Interviewer: A lone tryptophan stands out at this site, which is built largely of loops and is rich in aspartate. The target is a SUKH superfamily protein from Novosphingobium sp. PhB165.

Its sequence is: MFAELDADLNGDPVLVAGPALESQIDAIQAFAGFPLSPSYREFVKRFGAALVGPYPVYGSGASDAMSKDDASVIDVTKRFRSDGWPYSDRSLVVSTDHAGNAIMLDEKGSIHRYDHDAGTIEFISSSFESFVQWCLTK

The starting design, an 89-residue minibinder, is: MSKLEILREVYEALPEDLRREARRLFGMHRAGIPMTPAEEKRFRTLYYILEEKLANARRKDYERKGLDTRKVRYLPEEELLRLVYEVID

Backbone model:
Amino acid sequence: MFAELDADLNGDPVLVAGPALESQIDAIQAFAGFPLSPSYREFVKRFGAALVGPYPVYGSGASDAMSKDDASVIDVTKRFRSDGWPYSDRSLVVSTDHAGNAIMLDEKGSIHRYDHDAGTIEFISSSFESFVQWCLTK
Amino acid sequence: MSKLEILREVYEALPEDLRREARRLFGMHRAGIPMTPAEEKRFRTLYYILEEKLANARRKDYERKGLDTRKVRYLPEEELLRLVYEVID
């Protein structure tokens, strides 16, 4: 799992937060209120968080390549919820796009983006693993 | 604060190794000096780092001013490159 991401990161410690503890992953799941998809759980376990191509992908902490402020997926999700982003109250905000839209992982394991300019929800992928591939093709 | 002033602060706050690499690679890019495939990848990675950090710093600036942070966007590539070129020297 994540072979293309491993190649993209090329062992650069700047790009990843580092492996997460099981207690950190459990805290993310408790915050989410639903079981984490297996691929997202594995991503956080192995990388913690990462800059995946042009996309910050949040998890347990921050890499040197990402903002240190409010860096965890919990912190980022709380921020979007407090700003009133539609659909964020039942999802994890696992990334943001270049227009500042939340990219959200839901309880079904699907990835959606709320396009703030259009006022519409957009399907991105059916799984977190596919979402990582989507990031790398951009 | 202006976009340039914020980017300058972001650049100066980078770890020293990243700051040195950015100066070298963006300087090469500005000068039209050919880069190896490894250098091209590193340049693009540094670009994404600066892009992400700038967007977050601008969001924080909007928060301080009471402005709508949802209006903060990543800059077009041409604009970000112009600002980076000025900041590195």

How do they meet?

Designer: Mainly through the binder's third helix and the loop after it. All the structures are computed, and each outcome reflects how a prediction model rates that mutant's interface, with nothing measured. Every mutant is made from the current lead and compared with it.

Interviewer: Take I49V. The binder's Ile49, in the third helix, rests against the target's Ala65.

Designer: It is predicted to be damaging. Valine still touches Ala65, while the binder's Lys60 switches its salt bridge from the target's Asp70 to Asp69. Being a carbon shorter, valine probably fills this nonpolar spot less well. Isoleucine stays.

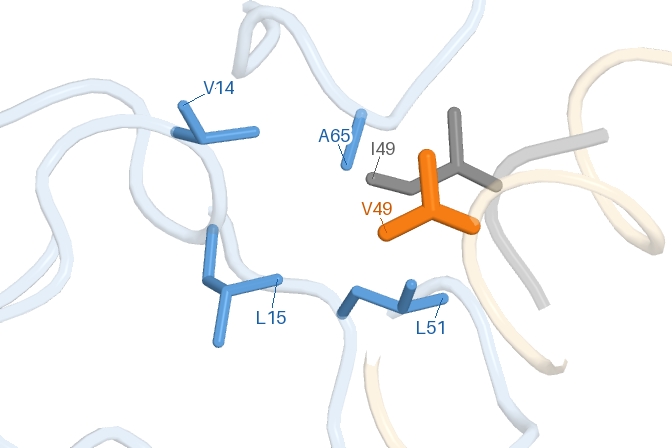
I49V, with the old side chain in gray, the new one in orange, and target residues Val14, Leu15, Leu51 and Ala65 in blue. Here and below, any dashes link polar atoms that lie close in one sampled model; some don't hold up in repeat predictions, and the text doesn't count them.

Interviewer: What about P15L? The binder's Pro15 lies in a loop and has no consistent contact with the target.

Designer: That mutant outperforms in silico and becomes the current lead. The new leucine lies against the target's Asp64, and the binder's Ile49 now reaches the target's own Leu15. Replacing proline may relax the loop, or simply supply a side chain that can reach Asp64.

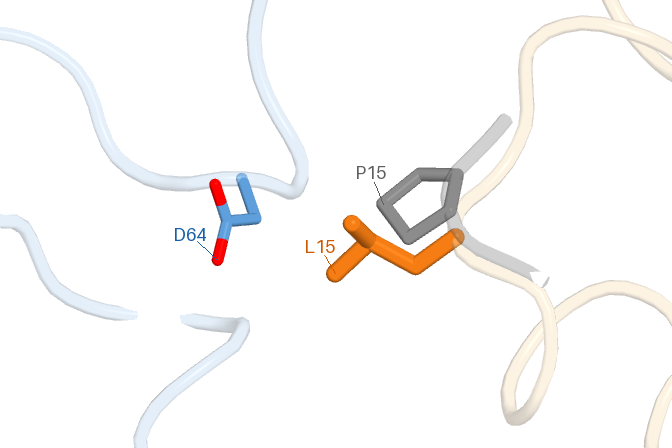
P15L, shown with the target's Asp64.

Interviewer: In the loop after the third helix, the binder's Tyr74 leans on the target's His98, and their backbones share a hydrogen bond. What does Y74F do?

Designer: It is disfavored by the calculation, so tyrosine remains. The His98 interactions survive. Elsewhere, the binder's Glu52 gains a hydrogen bond to the target's Ser67 backbone and its Lys53 meets the target's Met66, but its Ile49 leaves the target's Leu15. These shifts don't clearly explain why losing the hydroxyl costs anything.

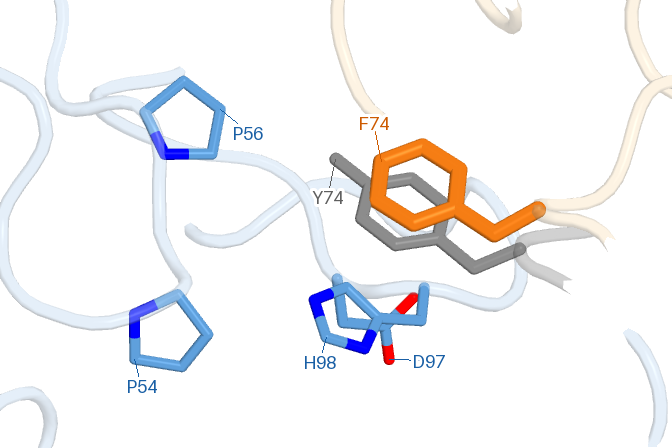
Y74F, with target residues Pro54, Pro56, Asp97 and His98.

Interviewer: Back on the helix, the binder's Tyr48 covers the target's Gly53 and Pro54. How does Y48L fare?

Designer: It underperforms in silico and is dropped. Leucine touches the same residues, and the binder's Arg44 adds a hydrogen bond to the target's Lys138 backbone. A flat aromatic ring likely fits against glycine and proline better than a branched side chain does.

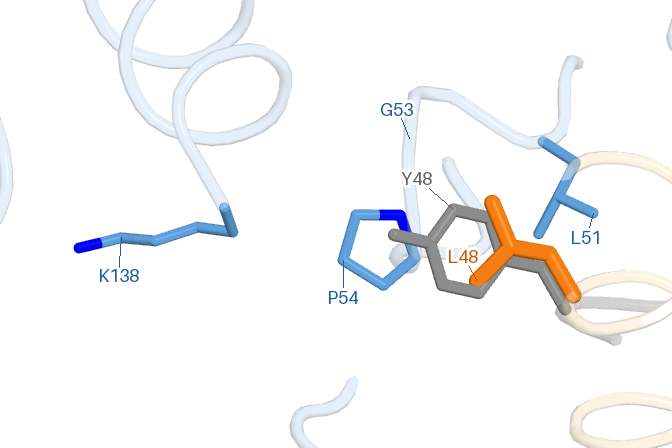
Y48L, with target residues Leu51, Gly53, Pro54 and Lys138.

Interviewer: One helical turn along, the binder's Glu52 sits against the target's Pro56. What happens with E52N?

Designer: The substitution is predicted to be advantageous, and it joins P15L in the current lead. Asparagine keeps the Pro56 contact, and the binder's Arg70 now touches the target's His116. A plausible reason is that a shorter, neutral side chain is easier to accommodate against an acidic target.

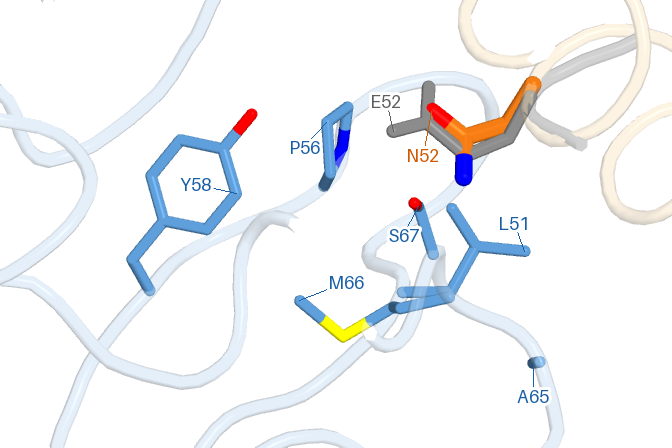
E52N, with target residues Leu51, Pro56, Tyr58, Ala65, Met66 and Ser67.

Interviewer: With Asn52 in the binder, its Tyr48 still lies over the target's Gly53 and Pro54. What does Y48L do in this setting?

Designer: Here it is strongly disfavored by the calculation. Leucine holds on to Pro54 but loses Gly53. The binder's Asn52 also parts from the target's Pro56, and its Lys41 no longer nestles against the target's Asp8. This suggests that tyrosine helps seat a whole stretch of the helix.

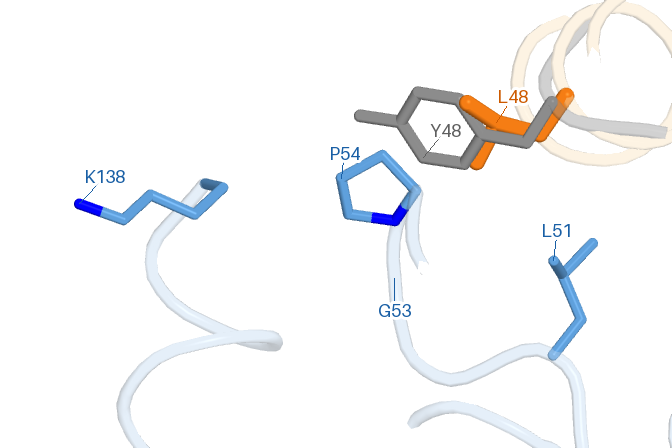
Y48L in the Asn52 binder, with target residues Leu51, Gly53, Pro54 and Lys138.

Interviewer: And Y48Q, which replaces that same ring over Gly53 and Pro54 with a flexible amide?

Designer: It is predicted to be severely damaging, and Tyr48 stays. Glutamine reaches the same target residues, so the contacts alone don't explain the drop. Taken with leucine, it implies that the ring's broad, rigid surface is what matters.

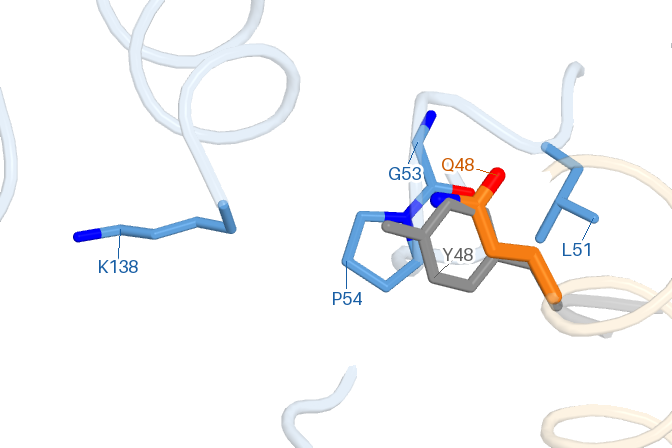
Y48Q, with target residues Leu51, Gly53, Pro54 and Lys138.

Interviewer: The binder's Glu51, also on the third helix, only grazes the target's Pro54 and His98. What comes of E51Q?

Designer: The calculation favors it, so the current lead now carries P15L, E52N and E51Q. Glutamine has no lasting target contact itself. However, the binder's Tyr48 trades the target's Gly53 for His98, and its Lys53 settles against the target's Met66. The benefit may come from removing negative charge near an acidic surface, or from these adjustments in its neighbors.

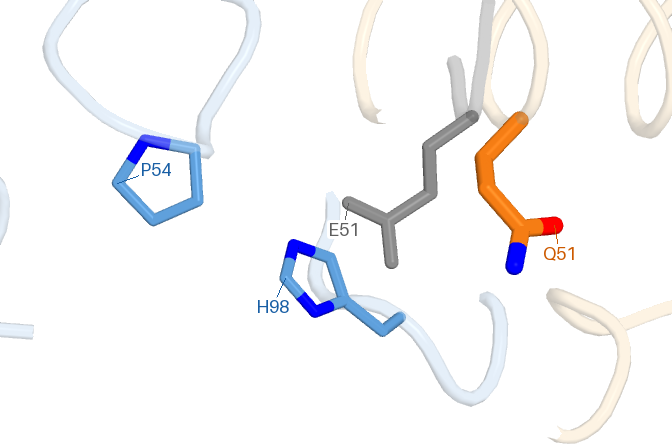
E51Q, with the target's Pro54 and His98.

Interviewer: In the loop beyond, the binder's Arg73 touches the target's Ala99 and forms a salt bridge with its Asp117. How about R73Y?

Designer: This mutant underperforms in silico and is set aside. Tyrosine preserves the Ala99 contact but, being uncharged, cannot make the salt bridge. Losing that pairing is the likely cost.

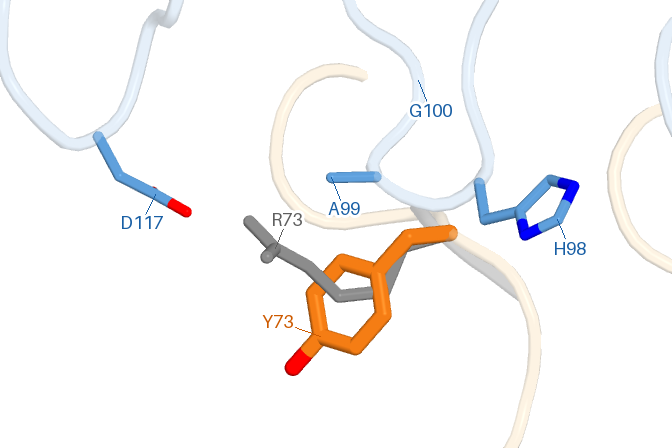
R73Y, with target residues His98, Ala99, Gly100 and Asp117.

Interviewer: Ala55, on the binder's third helix, has no regular partner on the target. What does A55R bring?

Designer: It is predicted to be tolerated, with no real gain, so alanine stays. Arginine reaches the target's Thr96 and hydrogen-bonds to its Asp97 backbone. The binder's Asn52 and Tyr74 also bond to the target's Pro54 backbone, and its Asn56 to the target's Ser67. Meanwhile, the binder's Tyr48 and Lys53 lose their packing against the target's His98 and Met66, respectively. Gains and losses may cancel.

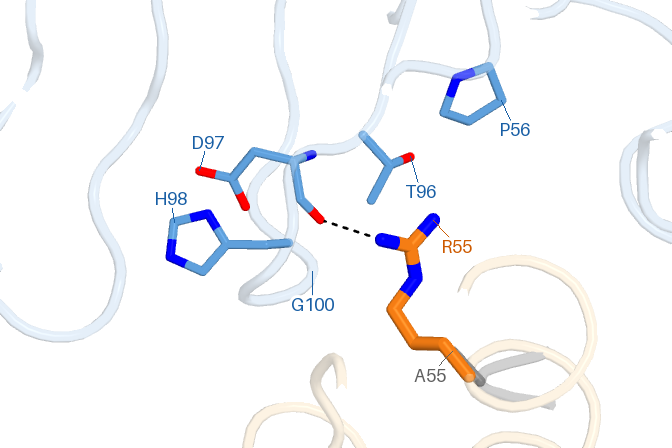
A55R, with target residues Pro56, Thr96, Asp97, His98 and Gly100.

Interviewer: What about Y74F in the current lead, where the binder's Tyr74 still has its packing and backbone bond with the target's His98?

Designer: This time it comes out about level in silico, and it isn't adopted. Phenylalanine keeps those interactions, and the binder's Asn52 gains a hydrogen bond to the target's Pro54 backbone. The hydroxyl's value seems to depend on the surrounding sequence, though removing it helps in neither setting.

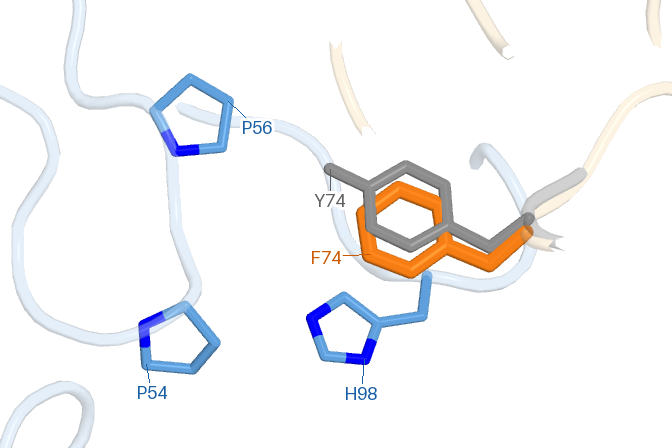
Y74F, with target residues Pro54, Pro56 and His98.

Interviewer: In the same loop, the binder's Arg70 lies against that tryptophan, the target's Trp85, and hydrogen-bonds to the target backbone at Asp83 and Gly84. What follows from R70K?

Designer: The calculation has no clear preference, so arginine remains. Lysine keeps Trp85 and Asp83 and loses Gly84, while gaining packing and a backbone-mediated hydrogen bond with the target's His116. Either long, positive side chain appears to suit this mix of aromatic ring and backbone carbonyls.

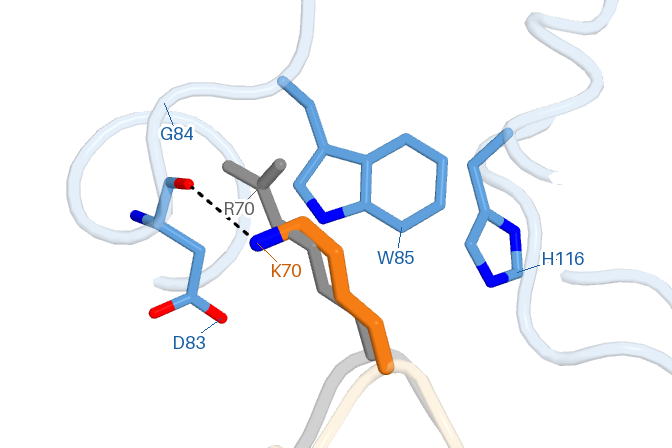
R70K, with target residues Asp83, Gly84, Trp85 and His116.

Interviewer: Consider E63A. The binder's Glu63, late in the third helix, makes no sustained contact with the target.

Designer: It is predicted to be neutral and isn't carried forward. Alanine doesn't engage the target either. Apparently, removing a negative charge is not enough in itself, and its location matters.

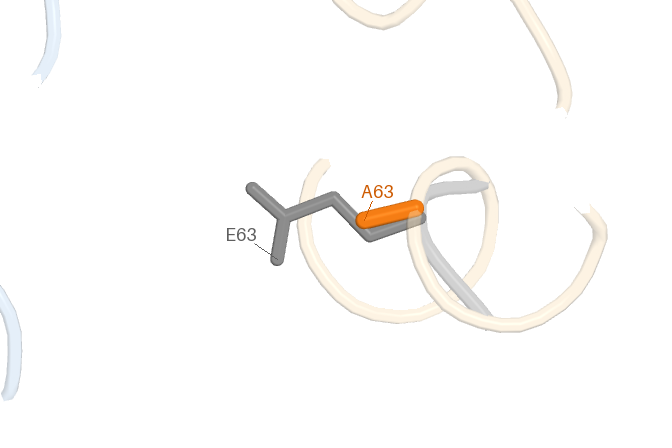
E63A, with no target residue near enough to be drawn.

Interviewer: On that helix, the binder's Arg59 presses against the target's Arg79, putting like charges close together. What does R59E do?

Designer: The reversal is predicted to be damaging, so Arg59 stays. Glutamate forms a salt bridge with Arg79, but the packing disappears. Arginines can stack their flat ends despite their charge, and that may be worth more here. The target's nearby Asp69 and Asp70 might also repel a glutamate.

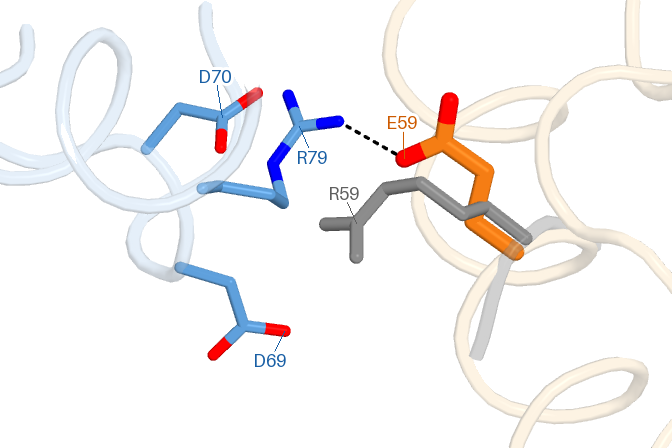
R59E, with target residues Asp69, Asp70 and Arg79.

Interviewer: And I33E? The binder's Ile33 is in a loop, with no stable hold on the target.

Designer: The prediction hardly moves, and the current lead is unchanged. Glutamate finds no partner either, so this position is probably too far from the interface for its charge to matter.

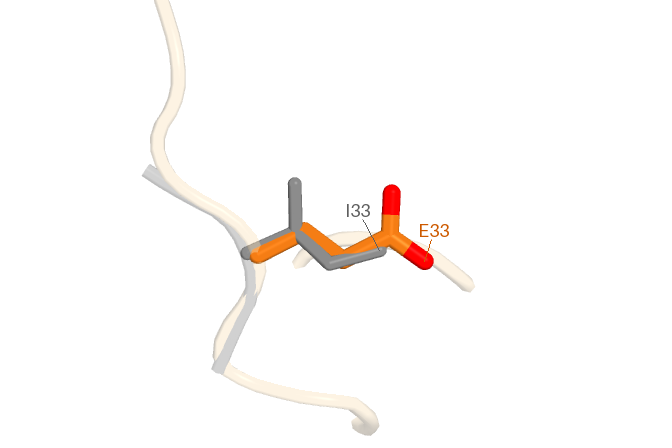
I33E, with no target residue close enough to show.

Interviewer: Returning to the binder's Leu15, which rests on the target's Asp64, how does L15K compare?

Designer: It performs about equally in silico, and leucine is retained. Lysine lies against Asp64 and adds a salt bridge to it. Such a pairing may bring little net benefit when both charges would otherwise be well hydrated.

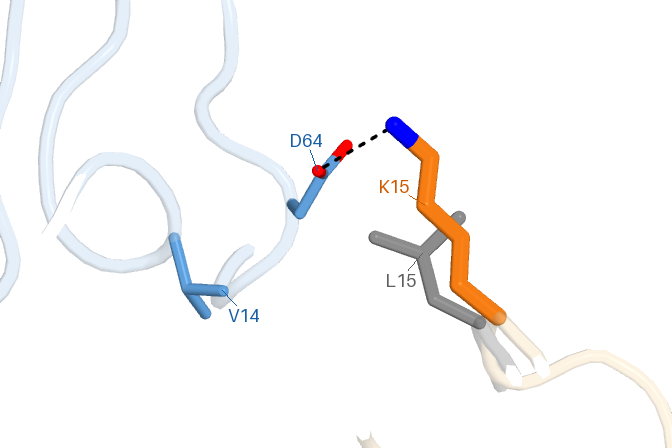
L15K, with the target's Val14 and Asp64.

Interviewer: What about L15I, which changes the branching of that same leucine beside Asp64?

Designer: It is predicted to be tolerated, without an advantage, so leucine stays. Isoleucine also touches Asp64. Since leucine, lysine and isoleucine fare alike, the earlier gain probably comes from replacing proline with a longer side chain, whose exact identity matters less.

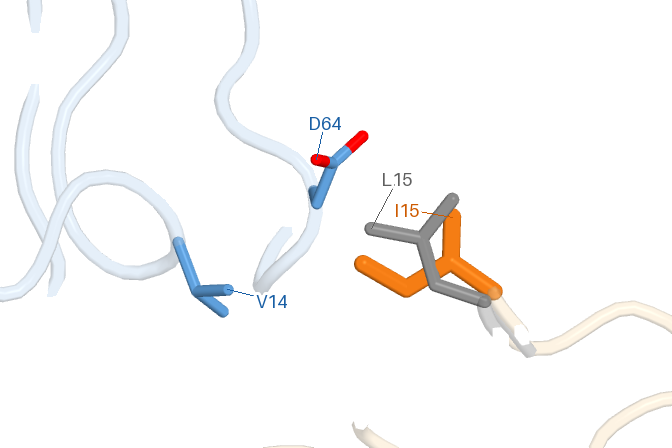
L15I, with the target's Val14 and Asp64.

Interviewer: Which design comes out best overall?

Designer: The one carrying P15L, E51Q and E52N. It far outperforms the starting design in silico, and its interface is predicted with confidence.

Its sequence is: MSKLEILREVYEALLEDLRREARRLFGMHRAGIPMTPAEEKRFRTLYYILQNKLANARRKDYERKGLDTRKVRYLPEEELLRLVYEVID

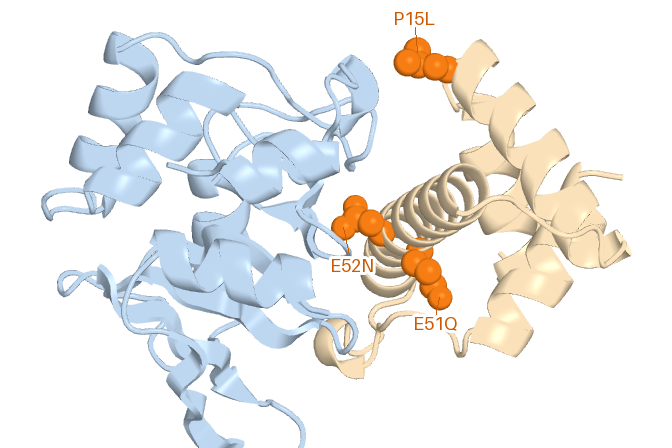
The whole final complex, with the target in pale blue, the binder in pale orange, and the side chains changed by P15L, E51Q and E52N as orange spheres.

Interviewer: So what does this target want from a binder?

Designer: The predictions favor a helix with tyrosine at 48 against the target's Pro54 and His98, isoleucine at 49 against its Ala65, and arginine at 59 against its Arg79. In the following loop, they favor arginine or lysine at 70 for the target's Trp85, arginine at 73 for its Asp117, and a ring at 74 for its His98, with tyrosine the safer choice.

The modelled interface also uses the binder's Lys41, Arg42 and Lys60 to pair with the target's Asp8, Asp12 and Asp69. The binder's Leu18, Lys53 and Asn56 add packing or hydrogen bonds, though none of these positions is tested by substitution.

Around that core, the calculation prefers neutral amides to glutamate at binder positions 51 and 52, and leucine, isoleucine or lysine to proline at 15. It disfavors shortening Ile49, making position 59 acidic, giving up the salt bridge at 73 and, above all, replacing the ring at 48.